Scientist: The target is a type II toxin-antitoxin system RelE/ParE family toxin from Bacteroidota: MAYKVVITDSAERELKRLPAKMQDRIFEKIENLAEEPKPPGHKKLKNYTLRGIDADDYFRIRVGDYRVIYSIENEQITIFILKIAHRKDVY

The starting nanobody, numbered sequentially, is: QVQLVESGGGLVQPGGSLRLSCAASGFIFRFYFMNWVRQPPGKGLEWVSDINPRGTSTTYADSVEGRFTIIRDNDKKMVYLQMTSLKTEDTAVYYCARGYAISPNPGSLEGLEYEGQGTQVTVSS

Co-folded model of the target and the binder:
């Protein structure tokens, strides 16, 4: 069963600022997350928090120089796309 | 903010055709399922059709399948509903609605956002 995907308003705004080619690359990777939430190359983040977000765990995938930060809510079978940022702005 | 503007409704005879249009802005249109929903006079909203982000997969309510075609143009950020063989029971205000990114929600109003005024379709002799 594929996961539902919710792109938060803030992640949508971050995406909109990127070039269309990068938007498409990130969207493709997010599509793959719906089928495989912990794909090869994912990382569970240690001691990571986002302001205003109450998730148990945070995960990251890479898309070029960008990182997609997400959470997995297994009870709702939902992935929340929480942050999209250049690698130097993530940590 | 999501903005959806519907147009193309009108008065038609039974058996007639109409093409509805929806102009979208305020979100990354090509990432989202897009939907048509309708509200017949004095009734609640009914789901009509959806189309996936790439425009490669469509689904329809049983009542309209074979008569209606949902189409999208990601370059122009437009959704269309080509209606043929119209019946009096198709009389309604039609709304275009943004669905989920990636995941379908056919036959359901869950998670749909409809911000526009809609466009009136009246099928009458």
């Amino acid at each position: 069963m594929a996961y539902k995907v919710v792109i938060t308003d803030s992640a949508e705004r971050e995406l909109k600022r990127l070039p269309a080619k990068m938007q498409d690359r990130i969207f493709e990777k997010i599509e793959n997350l719906a089928e495989e939430p912990k794909p090869p190359g994912h990382k569970k983040l240690k001691n990571y928090t986002l302001r205003g977000i109450d998730a148990d765990d945070y995960f990251r995938i890479r898309v070029g120089d960008y990182r997609v930060i997400y959470s997995i809510e297994n009870e709702q079978i939902t992935i929340f796309i929480l942050k999209i940022a250049h690698r130097k702005d993530v940590y | 903010q999501v903005q959806l503007v519907e147009s193309g409704g009108g008065l038609v005879q039974p058996g007639g055709s109409l093409r509805l249009s929806c102009a979208a802005s305020g979100f990354i249109f090509r990432f989202y399922f897009m939907n048509w929903v309708r509200q017949p006079p004095g009734k609640g909203l009914e789901w009509v059709s959806d189309i996936n982000p790439r425009g490669t997969s469509t689904t329809y309510a049983d009542s309209v399948e074979g008569r209606f075609t949902i189409i999208r143009d990601n370059d122009k950020k437009m959704v269309y509903l080509q209606m043929t063989s119209l019946k009096t029971e198709d009389t309604a205000v039609y709304y275009c609605a943004r669905g989920y990114a990636i995941s379908p929600n056919p036959g359901s109003l869950e998670g749909l956002e409809y911000e526009g005024q809609g466009t009136q379709v009246t099928v009458s002799s």

All structures and binding effects here are computed rather than measured, and may be mistaken.

I'm tempted to drop R30H from the panel. Would I miss a better binder?

Colleague: No, drop it; predicted binding declines. The binder's Arg30 hydrogen-bonds to target Gln23 and forms a salt bridge with Asp24. Histidine manages only a hydrogen bond to Asp24, probably because it is shorter and mostly uncharged. The starting design remains the baseline.

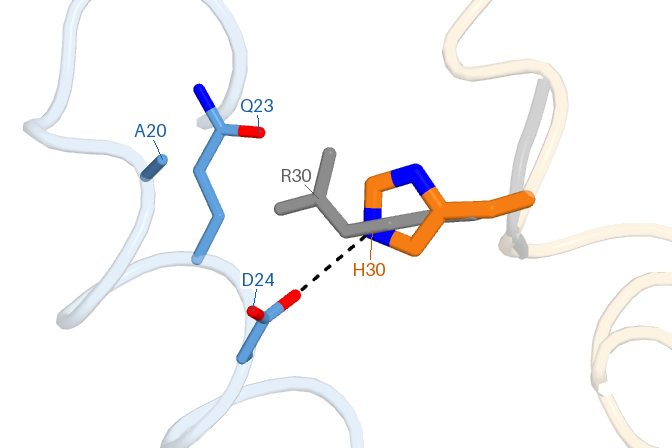
R30H, with the old side chain gray, the new one orange, and target Ala20, Gln23 and Asp24 blue. In every panel, a dashed line is a polar contact in that particular model; the text counts only contacts that most of the models share.

Scientist: What is the expected outcome of F31P relative to the baseline?

Colleague: Likely much impaired. The binder's Phe31 rests against target Leu15, Gln23 and Phe27, and with proline there is no reliable bound arrangement. Losing the aromatic ring and constraining the backbone could both contribute.

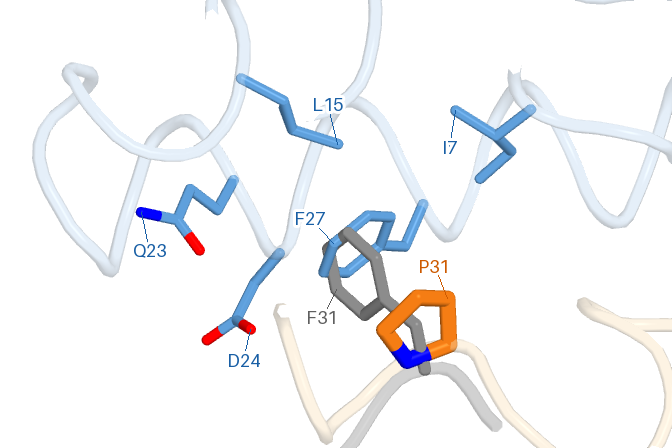
F31P beside target Leu15, Gln23 and Phe27.

Scientist: After F31L+Y32T+S103K, is binding going down?

Colleague: Yes, it is predicted to go down. Leu31 retains only target Phe27, Thr32 loses tyrosine's hydrogen bond and packing with target Glu12, and Lys103 loses serine's hydrogen bond to the target's Tyr3 backbone. Gains elsewhere apparently cannot compensate: binder Arg98 and Glu110 form salt bridges with target Glu12 and Lys4, respectively, and binder Tyr100 meets target Val6.

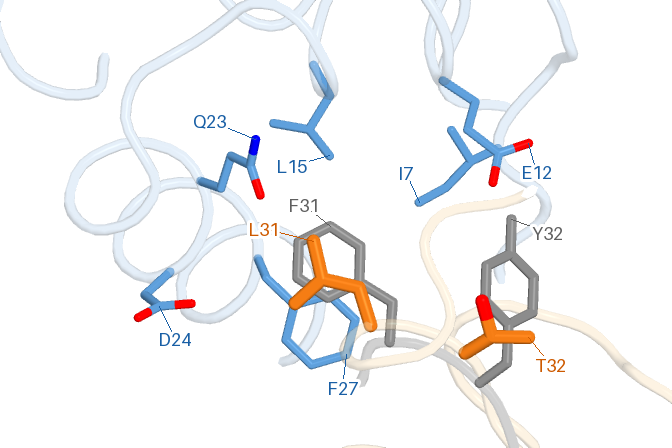
F31L+Y32T with target Glu12, Leu15, Gln23 and Phe27.

Scientist: So if I introduce R30N+F31T+R54Y, does binding go down?

Colleague: Yes, it drops sharply in the prediction, leaving no convincing complex. The swaps remove the binder's Phe31 ring and the arginines that pair with target Asp24 and Glu31. Any of those losses could matter.

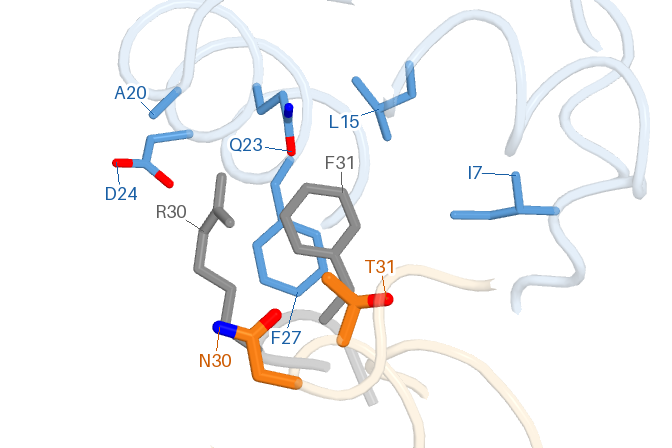
R30N+F31T near target Leu15, Gln23, Asp24 and Phe27.

Scientist: Would leaving out I28M+R30Y+R54Y mean missing a better binder?

Colleague: No, leave it out; modelled binding is far weaker, and the nanobody's placement is uncertain. In the baseline, its Ile28 lies against target Leu15 and Lys16, with a backbone hydrogen bond to Glu12. Methionine changes that shape, and the tyrosines cannot supply the positive charges that suit target Asp24 and Glu31.

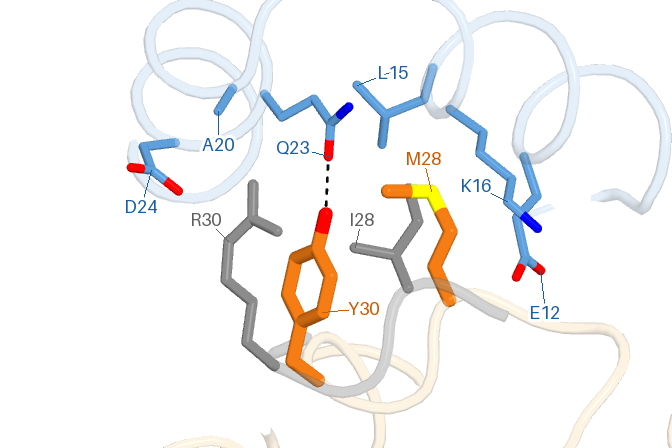
I28M+R30Y with target Glu12, Leu15, Lys16 and Asp24.

Scientist: How is A101P expected to compare with the baseline?

Colleague: Likely improved. The binder's Ala101 only grazes target Val5 and Ile7, whereas proline settles against both and reaches target Phe27. Its ring plausibly fills this hydrophobic patch better and may also steady the loop. This variant becomes the baseline.

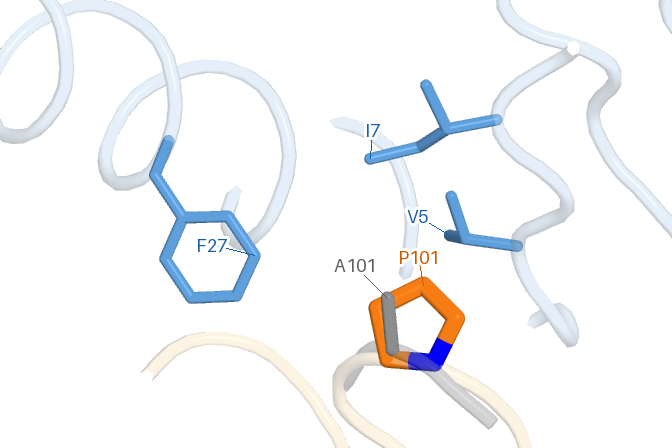
A101P beside target Val5, Ile7 and Phe27.

Scientist: With F27Q+I28Y+R30L, does binding fall?

Colleague: Yes, it is predicted to fall steeply, with no dependable structure to inspect. The binder's own Phe27 only brushes target Glu12 and Lys16, though it might support its loop. The other swaps put a bulky ring in place of Ile28 and remove the charge facing target Asp24. Their effects cannot be separated here.

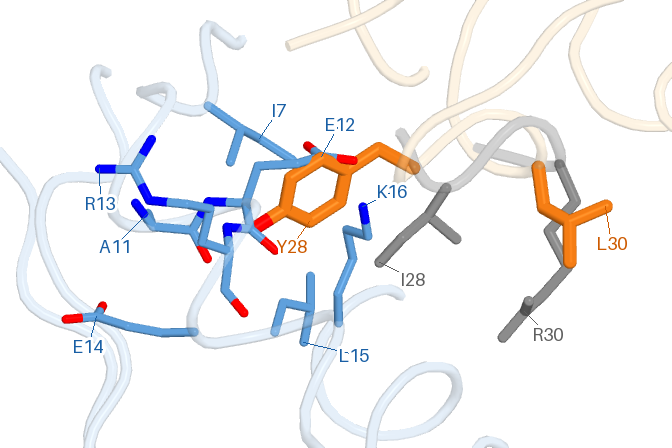
I28Y+R30L laid onto the earlier design's pose, with target Glu12, Leu15 and Lys16.

Scientist: If I introduce I28Y+F31N+P101I, does binding go down?

Colleague: Yes, computed binding drops a long way, and no clear docking position emerges. The binder's Ile28, Phe31 and Pro101 together cover target Val5, Ile7, Leu15 and Phe27. Reshaping them all, with polar asparagine replacing phenylalanine, probably spoils that hydrophobic fit.

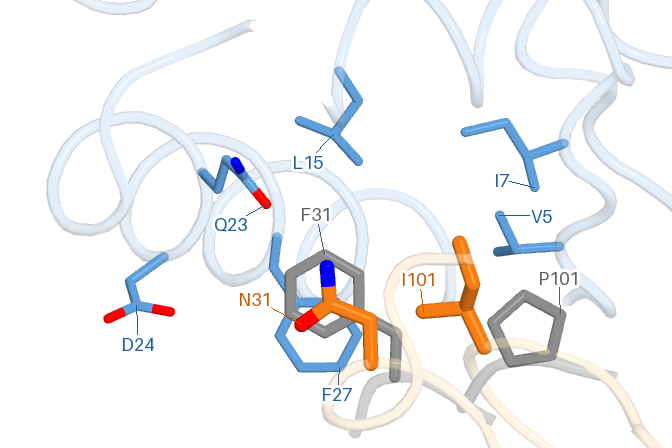
F31N+P101I among target Val5, Ile7, Leu15 and Phe27.

Scientist: Suppose I drop F31I. Would I miss a better binder?

Colleague: No, predicted binding declines. Isoleucine keeps target Phe27 but gives up Leu15 and Gln23, and binder Pro101 loses target Phe27. Added contacts from binder Ile28 to target Glu12, and Ser103 to the target's Tyr3 backbone, do not rescue it. Hydrophobicity alone seems insufficient without the ring's reach.

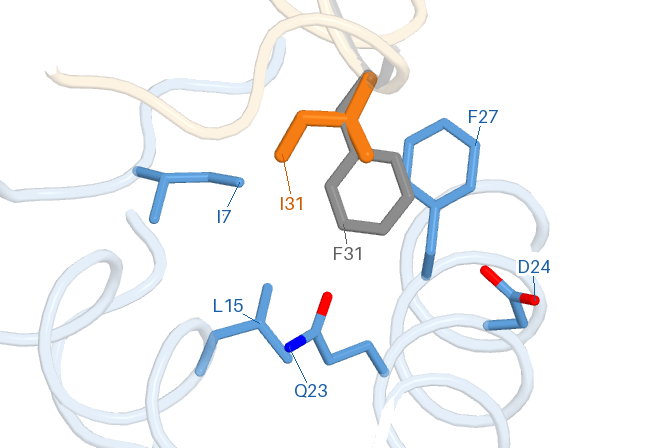
F31I with target Leu15, Gln23 and Phe27.

Scientist: Give me the expected outcome of I28F.

Colleague: Likely much impaired. Phenylalanine keeps isoleucine's contacts and adds packing against target Glu12 and Gln23, while binder Ser103 gains a hydrogen bond to the target's Val5 backbone. However, binder Pro101 loses target Phe27. The larger ring may disturb the neighboring fit, but the contacts do not explain so large a decline.

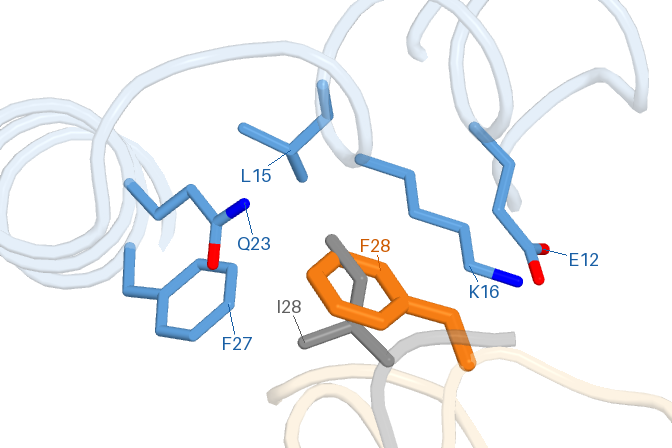
I28F near target Glu12, Leu15, Lys16 and Gln23.

Scientist: After P53N+I102V+N105E, is binding going down?

Colleague: No, it is predicted to go up instead. Val102 gives up isoleucine's contacts with target Phe27 and Ile30, keeps Val5, Glu31 and Ala34, and gains a backbone-to-backbone hydrogen bond with Val5. Binder Pro104 now lies against target Ala2, Tyr3 and Lys4, suggesting that the loop sits better along the target's strand. Asn53 newly skims target Phe27 and Glu31, while position 105 still has no lasting contact. No single swap can take the credit, and all three enter the baseline.

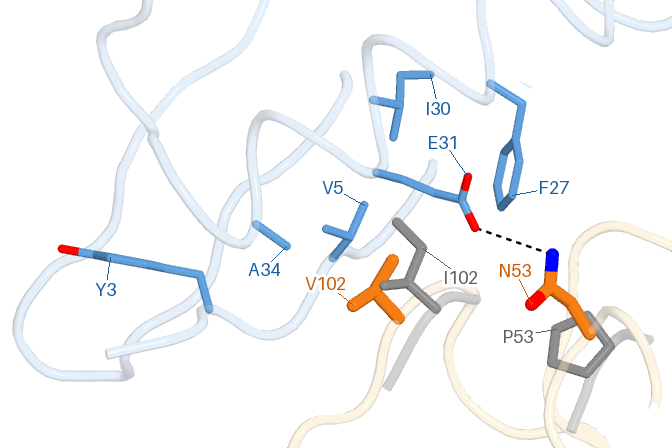
P53N+I102V with target Val5, Phe27, Glu31 and Ala34.

Scientist: So if I introduce F31Y, does binding go down?

Colleague: Yes, predicted binding drops sharply. Tyrosine preserves the packing with target Leu15, Gln23 and Phe27, and adds hydrogen bonds to Asp24 and the backbones of Gln23 and Asp24. Those contacts do not explain the loss. Perhaps burying the hydroxyl costs more than its bonds repay.

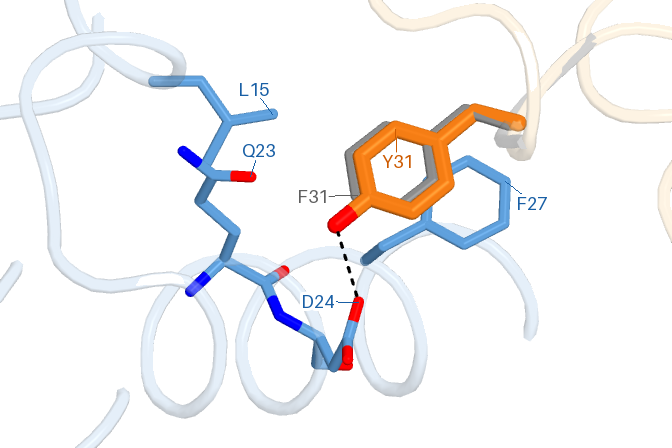
F31Y beside target Leu15, Gln23, Asp24 and Phe27.

Scientist: Would skipping R30N+F31M+P101Y cost me a better binder?

Colleague: No, skip it; expected binding is far poorer, with no trustworthy bound structure. The binder loses the arginine facing target Asp24 and its ring at 31, while tyrosine may be too large where proline meets target Ile7 and Phe27.

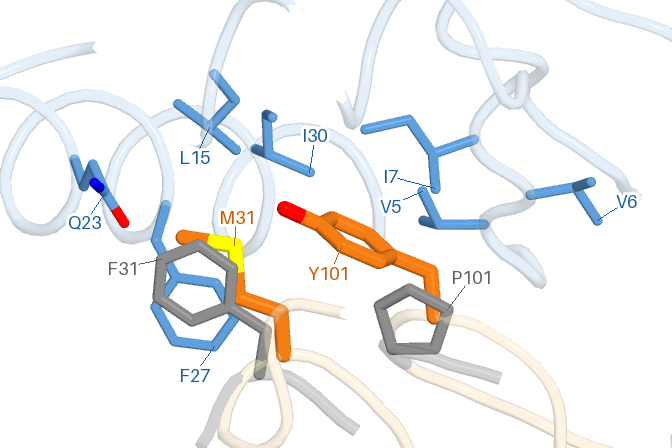
F31M+P101Y among target Val5, Ile7, Leu15 and Phe27.

Scientist: What is expected of Y32K relative to the baseline?

Colleague: Likely much impaired. Lysine forms a salt bridge with target Glu12, replacing tyrosine's hydrogen bond and packing there. A flexible charged chain seems a poor substitute for a ring that offers both a broad surface and a well-placed hydroxyl.

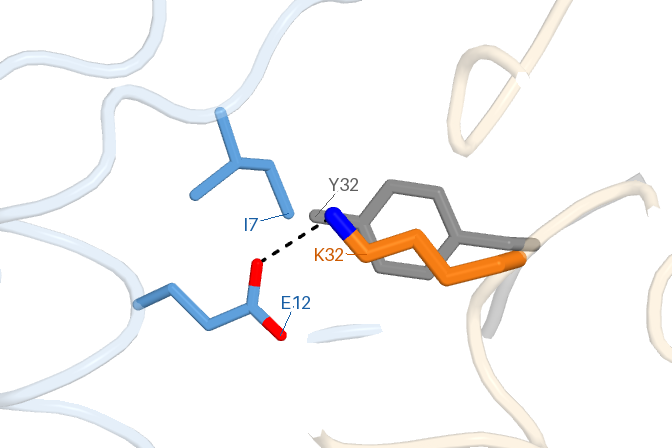
Y32K with target Ile7 and Glu12.

Scientist: With G26Y+V102Y+P104Y, does binding fall?

Colleague: Yes, modelled binding falls a long way. Tyr26, like glycine, only grazes target Lys16. Tyr102 keeps valine's packing partners and hydrogen-bonds to target Glu35, but loses the backbone bond to Val5. Tyr104 keeps target Ala2 and Tyr3 but loses Lys4. A poorer fit along the strand is a plausible cause.

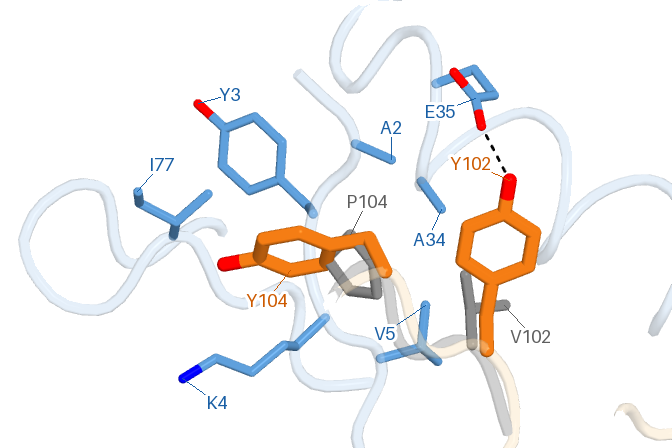
V102Y+P104Y near target Ala2, Lys4, Val5 and Glu35.

Scientist: And if I introduce Y32S+V102F+E105S, does binding go down?

Colleague: Yes, it drops heavily in the prediction. Ser32 loses hold of target Glu12. Phe102 touches target Val5, Phe27, Ile30 and Glu31 but lacks the backbone bond to Val5, and position 105 stays uninvolved. Binder Pro104 leaves target Ala2, Tyr3 and Lys4, although binder Ser103 picks up that lysine. The damage could arise at Glu12, along the strand, or both.

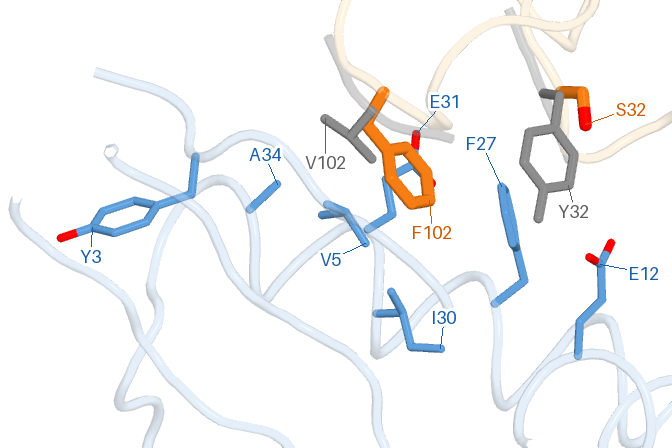
Y32S+V102F with target Val5, Glu12, Phe27 and Ile30.

Scientist: I'm tempted to drop G26V+F33S+V102F. Would I miss a better binder?

Colleague: Yes, keep it; it is predicted to bind better and becomes the baseline. Position 26 goes from a glancing touch to a hydrogen bond between its backbone and target Lys16. Phe102 lies against target Ala2, Val5 and Ala34, leaving Glu31, and this time preserves the backbone bond to Val5. Binder position 33 has no stable contact before or after, and Pro104 loses target Tyr3. Since V102F also appears in the previous variant, its fit seems to depend on the accompanying swaps, and none is isolated here.

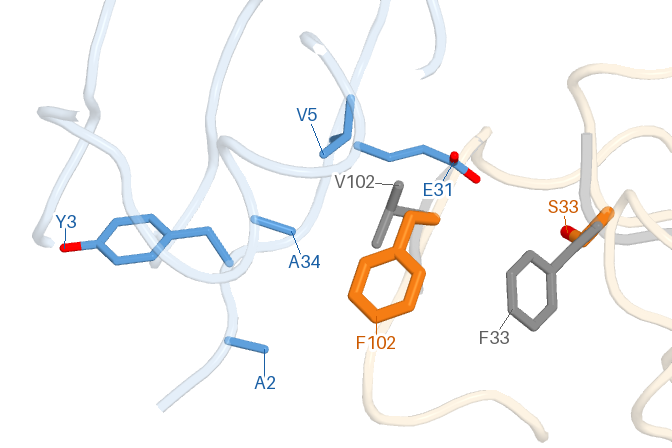
F33S+V102F with target Ala2, Val5 and Ala34.

Scientist: Report the expected outcome of R98N against the baseline.

Colleague: Likely much impaired. The binder's Arg98 forms a salt bridge with target Glu12, while the shorter, neutral asparagine makes no lasting contact. Binder Ile28 also loses packing with target Glu12, Asn53 its hydrogen bond to target Glu31, and Pro101 its contact with target Phe27. Binder Phe102 gains target Ile30 and Glu31, suggesting that the interface shifts without the arginine.

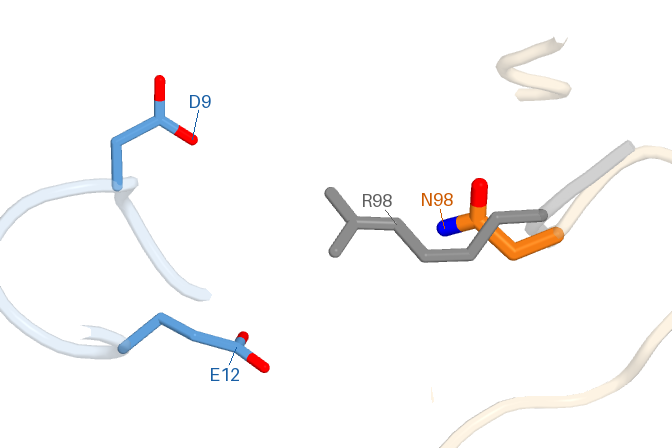
R98N beside target Asp9 and Glu12.

Scientist: Which design comes out best overall?

Colleague: The one carrying G26V+F33S+P53N+A101P+I102F+N105E, predicted to bind far better than the start, with a confidently modelled interface: QVQLVESGGGLVQPGGSLRLSCAASVFIFRFYSMNWVRQPPGKGLEWVSDINNRGTSTTYADSVEGRFTIIRDNDKKMVYLQMTSLKTEDTAVYYCARGYPFSPEPGSLEGLEYEGQGTQVTVSS

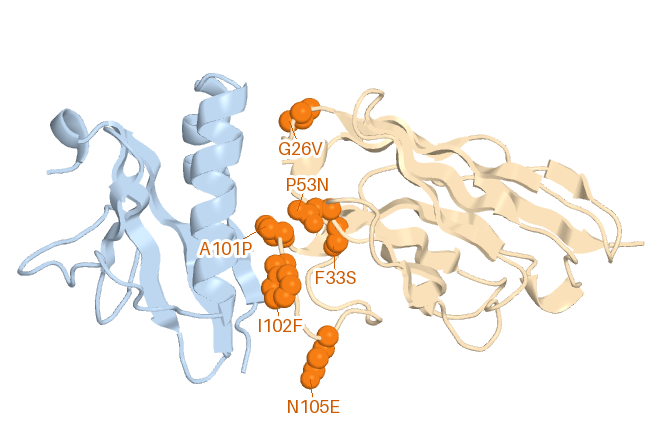
The final complex, with the target pale blue, the binder pale orange, and side chains that differ from the start as orange spheres.

Scientist: What does this target want from a binder?

Colleague: The predictions favor a closely fitted hydrophobic center: binder Ile28 against target Leu15 and Lys16, Phe31 against target Leu15, Gln23 and Phe27, and Pro101 against target Val5, Ile7 and Phe27. Around it, they favor partners for the acidic helices, with binder Arg30 at target Asp24, and both Tyr32 and Arg98 at target Glu12. Binder Asn53 and Arg54 engage target Glu31, though neither is tested alone.

Along the target's strand, the favored designs bond the backbone of binder position 102 to target Val5, with valine or, in a suitable setting, phenylalanine there. In the best design, binder Tyr100, Pro104 and Glu110 also surround target Lys4.

The predictions argue against shortening or neutralizing the binder's Arg30 or Arg98, putting an aromatic ring at 28, replacing Tyr32, and either shrinking Phe31 or giving it a hydroxyl. Extra contacts alone are no reason to accept a swap.